A binder at this site on the UspA domain-containing protein from Actinoplanes faces a mixed chemical problem. The helices expose mostly nonpolar side chains, which offer little directional bonding, while the bordering asparagines and loop backbone need hydrogen-bond partners if buried.

Target sequence: MRTPTIVVGTDGAASGNEAVRWAAREAVRRDLTLQVVHVLDWDGGTSALAEFAGNNFALARELADIVAAAGVATAHDAAPEVEAEPLTLVGRPAARLLAAAERAELLVVGTHRRNRLAGLIFGSVSRRVARHAPCPVRVVEGSPNGDSVVTRRSIRGGT

Starting nanobody: QVQLQESGGGLVQPGGSLRLSCSASGSISSHSVMGWYRQALGKQRELVANIFSSGNTNYIDSVKGRFTISRDNAKNMVYLQMNSLKPEDTAVYFCNAFVYRPNGDPPFRQYWGQGTQVTVSS

Backbone model:
């Protein structure tokens, strides 16, 4: 049984904020609620919050909670009617996003524009999400200058 | 920008008490983490306590039960009540803030005060 919810993942930076804005507008359009998820990758070496906090997990977790809450504020800014809730998870981003989206109507993730050397960061998280998602997935591309650029590929999680 | 200013340091005898204050100027969002750190001579700066926007607190083991952090969000003040002071508490104490920055990378900016000396000596 699906809940009437869209799940969006956010990193708290500009790229994640574009995904949240898109998801908030879509949630209002579909008359769904929005779950704004931040995954703190404490052990994986990819979290700026974990690096910023050093060995202080309590601080890293509180910074992560703030990112999720700020994402809800971003959602309300983009779509004032949206019913949104924050959620902070600890673990590997793709795995935790998939678990959070198990009964969702839609999973939304952002990506970064990358130069050739950096590759596509959404390649690992977005690819794993797209392959294993229990629901359709929308990838939202952020602009380096803050302008929204949407490159859509709706991929139904079919495994 | 945010500026932090500490006060309340000084010289006390072992077993004594001090109350440190930190005033914040500038834009502090309700989404911030405040704290106290200390640096003893010849040592690295270390956490003493955090107070989160939720009101939850976190302390290092060596000060639990003796120190209390609190904040007054209306006045942009953070306090550290230090009781049962020991010579090993001697250090420069720094106020610290992590302030959320929308669209930042990272989405937080860290601010430090200039420090206030606490000396515990007989």
């Amino acid at each position: 049984m699906r809940t009437p919810t869209i799940v969006v993942g956010t990193d708290g930076a500009a790229s994640g904020n574009e995904a949240v804005r898109w998801a908030a507008r879509e949630a209002v359009r579909r008359d769904l609620t929005l779950q704004v998820v931040h995954v703190l990758d404490w052990d994986g070496g990819t979290s700026a919050l974990a690096e910023f906090a050093g060995n202080n997990f309590a601080l890293a977790r509180e910074l992560a909670d703030i990112v999720a809450a700020a994402g809800v504020a971003t959602a309300h800014d983009a779509a004032p009617e949206v019913e949104a809730e924050p959620l902070t998870l600890v673990g590997r981003p793709a795995a935790r996003l998939l678990a959070a989206a198990e009964r969702a109507e839609l999973l939304v993730v952002g990506t970064h524009r990358r130069n050739r050397l950096a590759g596509l960061i959404f390649g690992s998280v977005s690819r794993r999400v797209a392959r294993h998602a229990p629901c359709p997935v929308r990838v939202v591309e952020g602009s380096p200058n803050g302008d929204s650029v949407v490159t859509r590929r709706s991929i139904r999680g079919g495994t | 920008q945010v500026q932090l200013q500490e006060s309340g340091g000084g010289l006390v005898q072992p077993g004594g008490s001090l109350r440190l204050s930190c005033s914040a100027s500038g834009s502090i969002s309700s989404h911030s983490v405040m704290g106290w750190y200390r640096q003893a001579l010849g040592k690295q700066r270390e956490l003493v306590a955090n107070i989160f926007s939720s009101g939850n607190t976190n302390y290092i083991d060596s000060v639990k039960g003796r120190f209390t952090i609190s904040r007054d969000n209306a006045k942009n003040m953070v306090y550290l009540q230090m009781n049962s002071l020991k010579p090993e508490d001697t250090a420069v104490y720094f106020c610290n803030a992590f302030v959320y920055r929308p669209n930042g990378d990272p989405p937080f900016r860290q601010y430090w005060g200039q420090g206030t000396q606490v000396t515990v000596s007989s």

All structures and outcomes here come from computer prediction, with no assay behind them. Each candidate is compared with the template, the best design so far. Numbering is sequential along each chain, not by an antibody scheme.

## Candidate 1

Checked in silico, asparagine 103 to serine with proline 106 to phenylalanine looks like an upgrade. In CDR3, Pro106 only grazes target Ala48, whereas Phe106 lies against target Ala48, Leu49 and Phe52. Ser103 gives up contacts with target Ala14 and Asn17, but binder Tyr100 and Gly104 gain hydrogen bonds to the target's loop backbone. Covering the nonpolar patch plausibly helps, though neither substitution is isolated. Both enter the template.

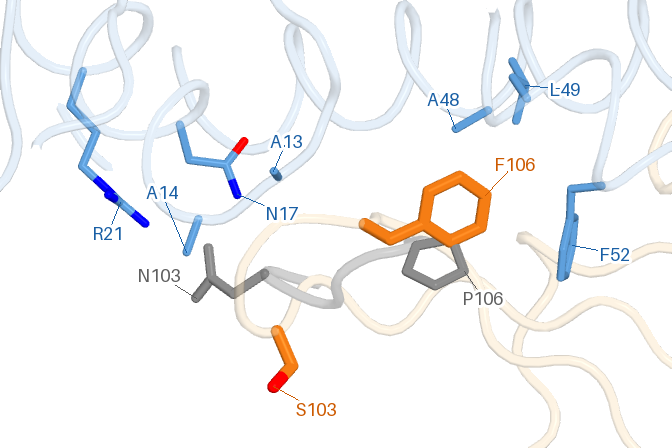
Proline 106 to phenylalanine and asparagine 103 to serine near target Asn17, Leu49 and Phe52, with old side chains gray, new ones orange and target residues blue. These views use one predicted model apiece and draw its polar contacts as dashes; the text counts only contacts that most of the models share.

## Candidate 2

One would expect serine 54 to leucine with phenylalanine 98 to tryptophan to bind far more weakly than the template. Leu54 in CDR2 finds no steady partner. Trp98 in CDR3 still meets target Phe52, Leu59 and Leu63, but binder Phe52 and Phe108 lose some packing, so the larger ring may displace its neighbours.

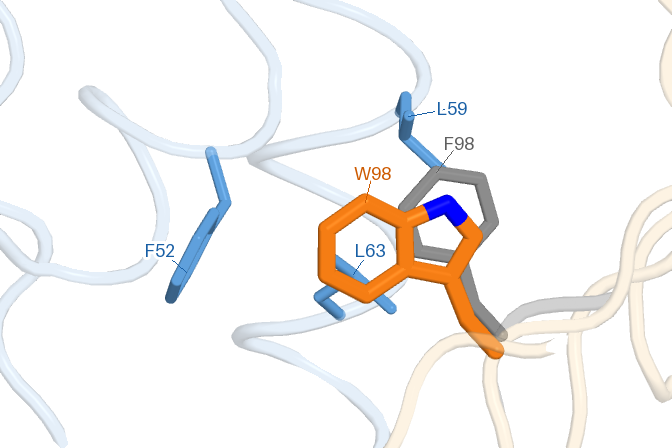
Phenylalanine 98 to tryptophan beside target Phe52, Leu59 and Leu63.

## Candidate 3

Changing phenylalanine 52 to asparagine and glutamine 110 to tryptophan makes predicted binding far worse. In the template, binder Phe52 rests on target Ala58, Leu59 and Glu62, and Gln110 on target Phe52. The candidate cannot be placed reliably, so lost CDR2 packing is only a possible cause.

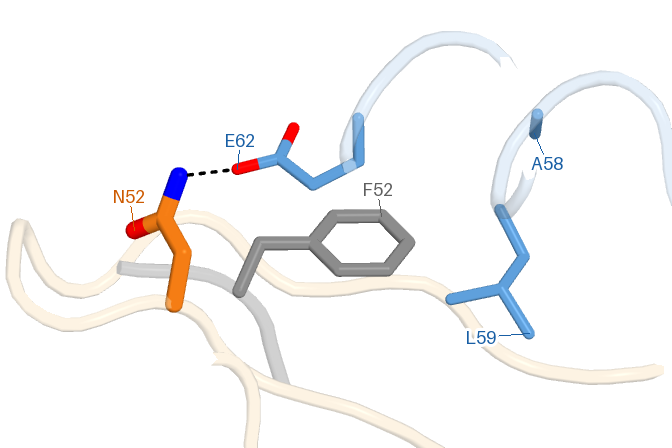
Phenylalanine 52 to asparagine beside target Ala58, Leu59 and Glu62.

## Candidate 4

Set against the template, histidine 31 to tyrosine with serine 32 to threonine gives superior modelled binding. In CDR1, His31 touches target Ile66, while Tyr31 also reaches target Ala70, perhaps covering the helix better. Thr32 has no lasting contact, and binder Asn58 gains a hydrogen bond to target Asn56. Both substitutions are carried forward and share the credit.

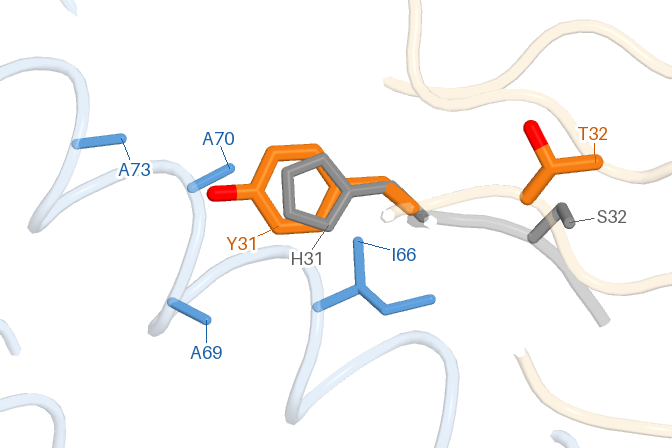
Histidine 31 to tyrosine and serine 32 to threonine near target Ile66 and Ala70.

## Candidate 5

In silico, tyrosine 100 to leucine looks like a wash. This CDR3 residue keeps target Ile66 but loses Ala70, and binder Gly104 loses its backbone hydrogen bond. The contacts do not explain why these losses cost so little. The template keeps Tyr100.

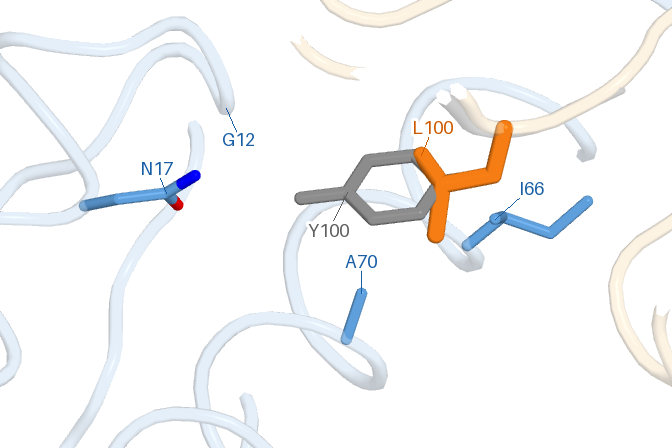
Tyrosine 100 to leucine beside target Ile66 and Ala70.

## Candidate 6

With phenylalanine 52 to valine and proline 107 to lysine, one would expect much weaker binding. No dependable arrangement emerges. Valine may be too short to replace the ring against target Leu59 and Glu62, while lysine brings charge where proline meets target Gly12 and Val67.

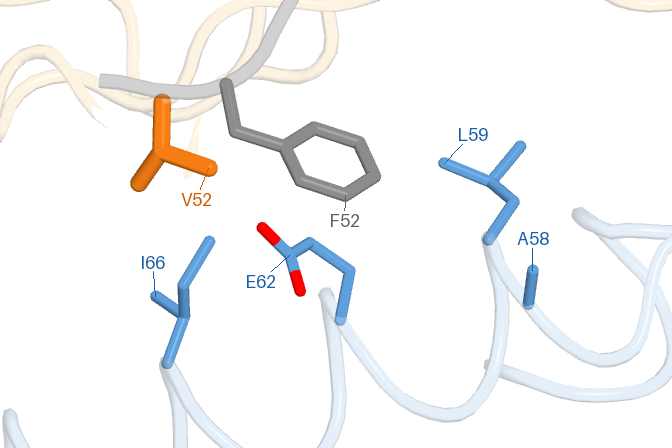
Phenylalanine 52 to valine near target Leu59 and Glu62.

## Candidate 7

Asparagine 50 to tryptophan with tyrosine 100 to threonine is predicted to make binding far worse. The template's Asn50 touches target Leu59, and its Tyr100 covers target Ile66 and Ala70. Crowding in CDR2 or lost reach in CDR3 could be responsible, but the modelled complex is too uncertain to say.

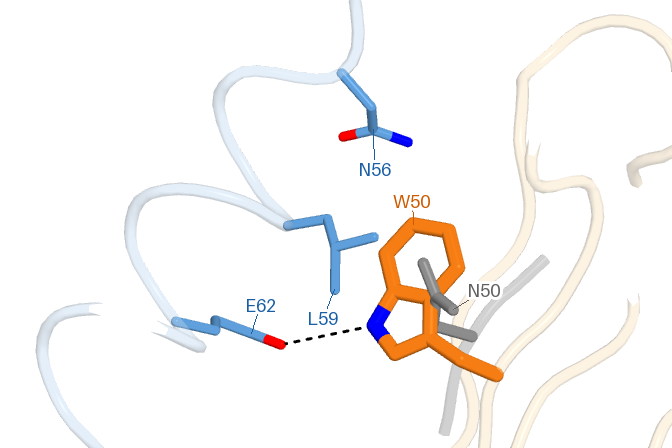
Asparagine 50 to tryptophan near target Asn56, Leu59 and Glu62.

## Candidate 8

Against the template, asparagine 58 to tyrosine with proline 107 to alanine shows inferior computed binding. Tyr58 in CDR2 stays on target Ala58 but drops the hydrogen bond to target Asn56, which binder Asn50 takes up. Ala107 no longer reaches target Val67, and binder Gly104 loses its backbone bond, suggesting a less well seated CDR3.

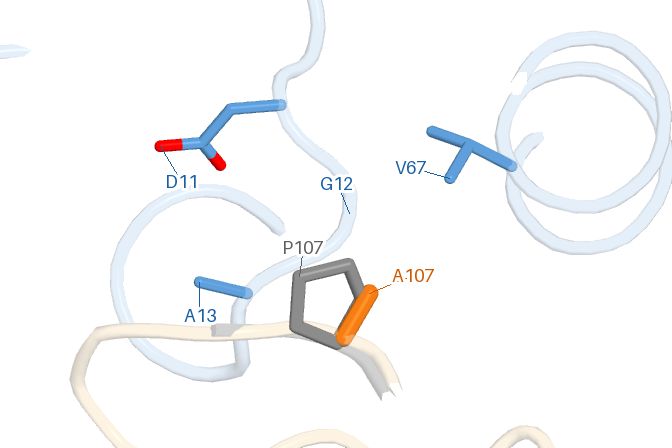
Proline 107 to alanine beside target Gly12 and Val67.

## Candidate 9

Checked computationally, proline 102 to glycine looks like an improvement. Pro102 in CDR3 only brushes target Gly12 and Asn17, whereas the Gly102 backbone hydrogen-bonds to that asparagine. Binder Tyr100 also gains hydrogen bonds to target Asn17 and the Gly12 backbone. Glycine's flexibility probably lets the loop settle against this polar edge. It joins the template.

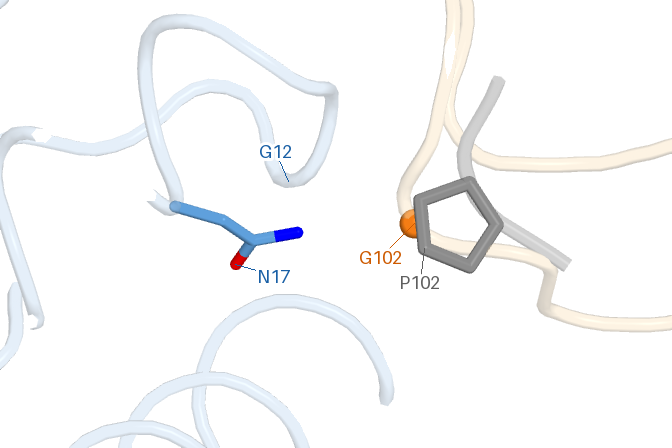
Proline 102 to glycine beside target Gly12 and Asn17.

## Candidate 10

One would expect glutamine 110 to tryptophan, now alone, to weaken binding greatly. Like glutamine, Trp110 touches target Phe52, but binder Phe108 loses that same ring, and framework Leu47 leaves target Asn56. The bulky indole may disrupt existing CDR3 packing.

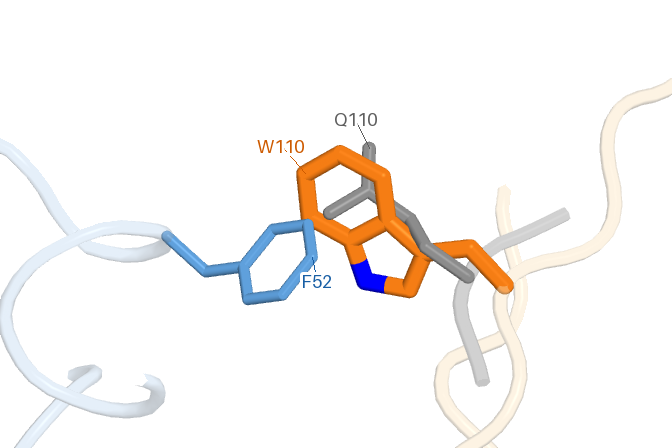
Glutamine 110 to tryptophan beside target Phe52.

## Candidate 11

Tyrosine 31 to tryptophan makes no appreciable difference to predicted binding. Trp31 keeps target Ile66 and Ala70 and trades Ala69 for Ala73. Either ring seems adequate on this alanine-rich stretch, and Tyr31 stays.

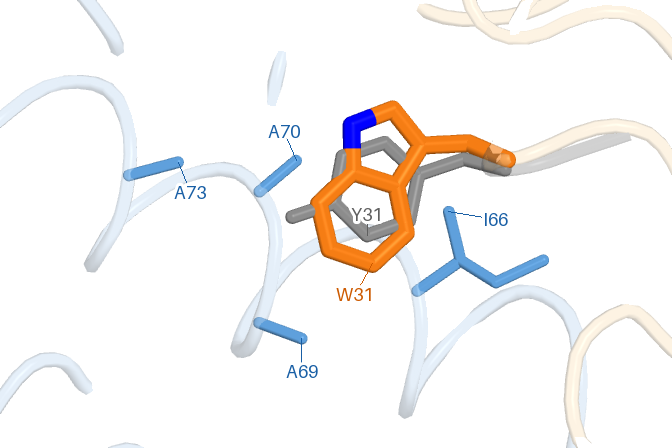
Tyrosine 31 to tryptophan near target Ile66, Ala69, Ala70 and Ala73.

## Candidate 12

Compared with the template, phenylalanine 52 to leucine with phenylalanine 106 to leucine has far inferior modelled binding. Binder Leu52 retains target Leu59 and Glu62. Leu106 merely skims target Ala13 and Ala48, losing the ring's contacts with target Leu49 and Phe52. Hydrophobicity alone appears insufficient at one or both positions.

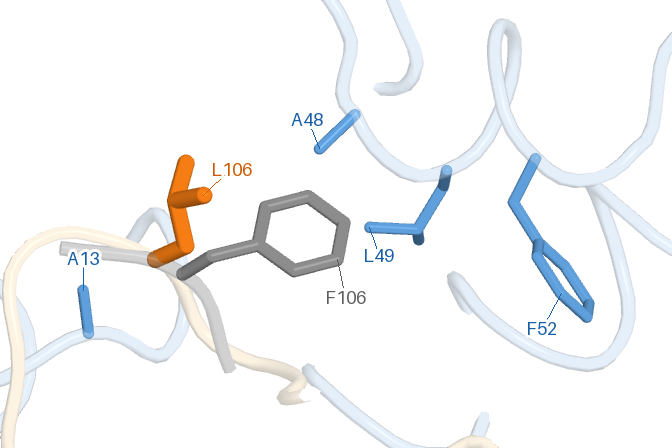
Phenylalanine 106 to leucine near target Ala48, Leu49 and Phe52.

## Candidate 13

In silico, tyrosine 100 to histidine with arginine 109 to phenylalanine looks like a large downgrade. His100 keeps target Ile66 and Ala70 but loses the hydrogen bonds to target Gly12 and Asn17, plausibly through shorter reach. Binder residue 109 hardly meets target Phe52 in either form, though it may act indirectly.

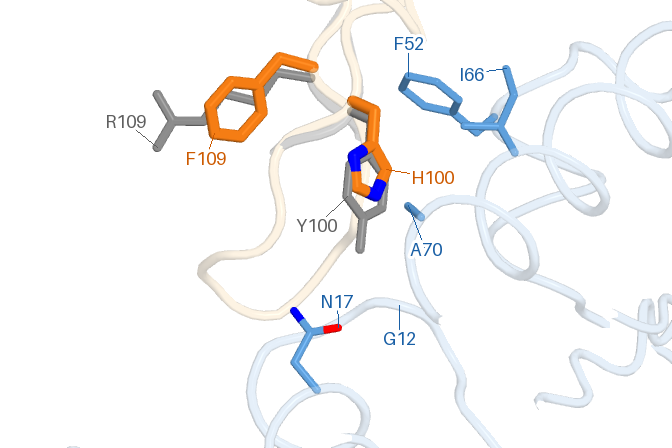
Tyrosine 100 to histidine and arginine 109 to phenylalanine near target Gly12, Asn17, Phe52 and Ile66.

## Candidate 14

The glycine 102 to alanine candidate would be expected to bind more weakly. Ala102 only grazes the target, and both it and binder Tyr100 lose their hydrogen bonds to target Asn17. Even a methyl group seems to disturb the loop's fit.

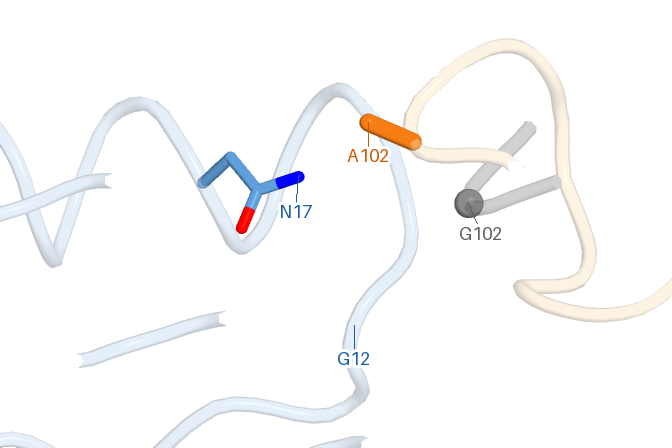
Glycine 102 to alanine beside target Gly12 and Asn17.

## Candidate 15

Changing glycine 102 to serine and glycine 104 to glutamate makes computed binding worse. The glycines' backbone bonds to target Asn17 and Ala14 disappear, as does the bond from binder Tyr100 to target Asn17. The new polar side chains make only glancing contacts and apparently cannot compensate.

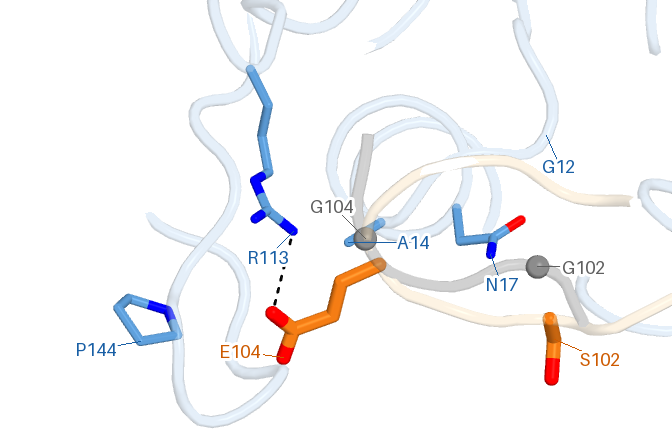
Glycine 102 to serine and glycine 104 to glutamate near target Ala14, Asn17 and Pro144.

## Candidate 16

Set against the template, glycine 102 to alanine with phenylalanine 106 to proline gives far inferior predicted binding. Ala102 keeps its backbone bond here, but binder Tyr100 again loses target Asn17. Pro106 misses target Leu49, and binder Gly104 and Pro107 lose target Ala14 and Val67, respectively. The drop exceeds that for alanine alone, which suggests Phe106 matters.

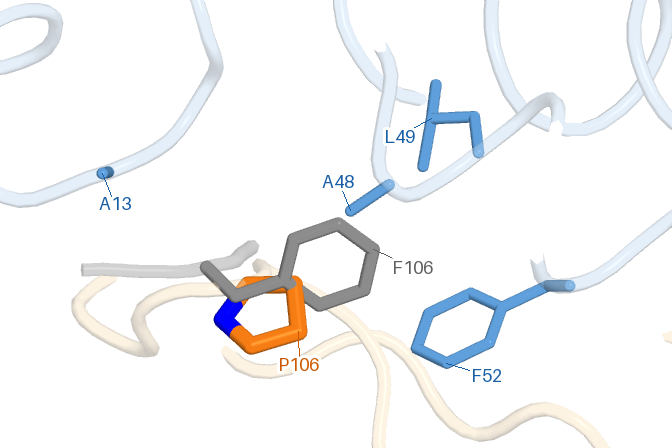
Phenylalanine 106 to proline near target Ala48, Leu49 and Phe52.

## The resulting design

Candidate 9 is the best overall and is predicted, with a confidently modelled interface, to bind far better than the start. It carries Tyr31, Thr32, Gly102, Ser103 and Phe106.

Final sequence: QVQLQESGGGLVQPGGSLRLSCSASGSISSYTVMGWYRQALGKQRELVANIFSSGNTNYIDSVKGRFTISRDNAKNMVYLQMNSLKPEDTAVYFCNAFVYRGSGDFPFRQYWGQGTQVTVSS

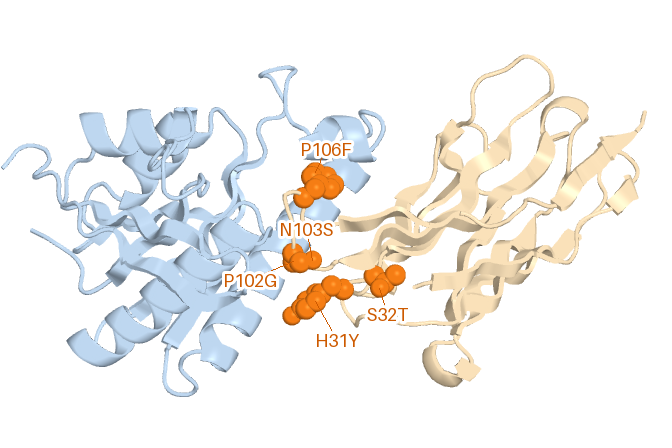
The final complex, with the target pale blue, the binder pale orange and side chains that differ from the start as orange spheres.

## What this target wants

The predictions favor aromatic cover for the helices. Binder Phe98, Phe106 and Phe108 share the patch around target Leu49, Phe52 and Leu63, binder Phe52 covers target Leu59, and tyrosine or tryptophan at binder position 31 covers target Ile66 and Ala70.

At the polar edges, they favor binder Gly102, Gly104 and Tyr100 for hydrogen bonds to target Gly12, Ala14 and Asn17, with binder Pro107 packed alongside and binder Asn58 bonded to target Asn56. Leucine is tolerated at binder position 100, but is tried only before Gly102 arrives.

In the binder, they argue most directly against tryptophan at 110 and side chains at 102. On the less certain evidence of paired substitutions, they also disfavor shrinking the rings at 52 and 106 or placing tryptophan at 50 or 98.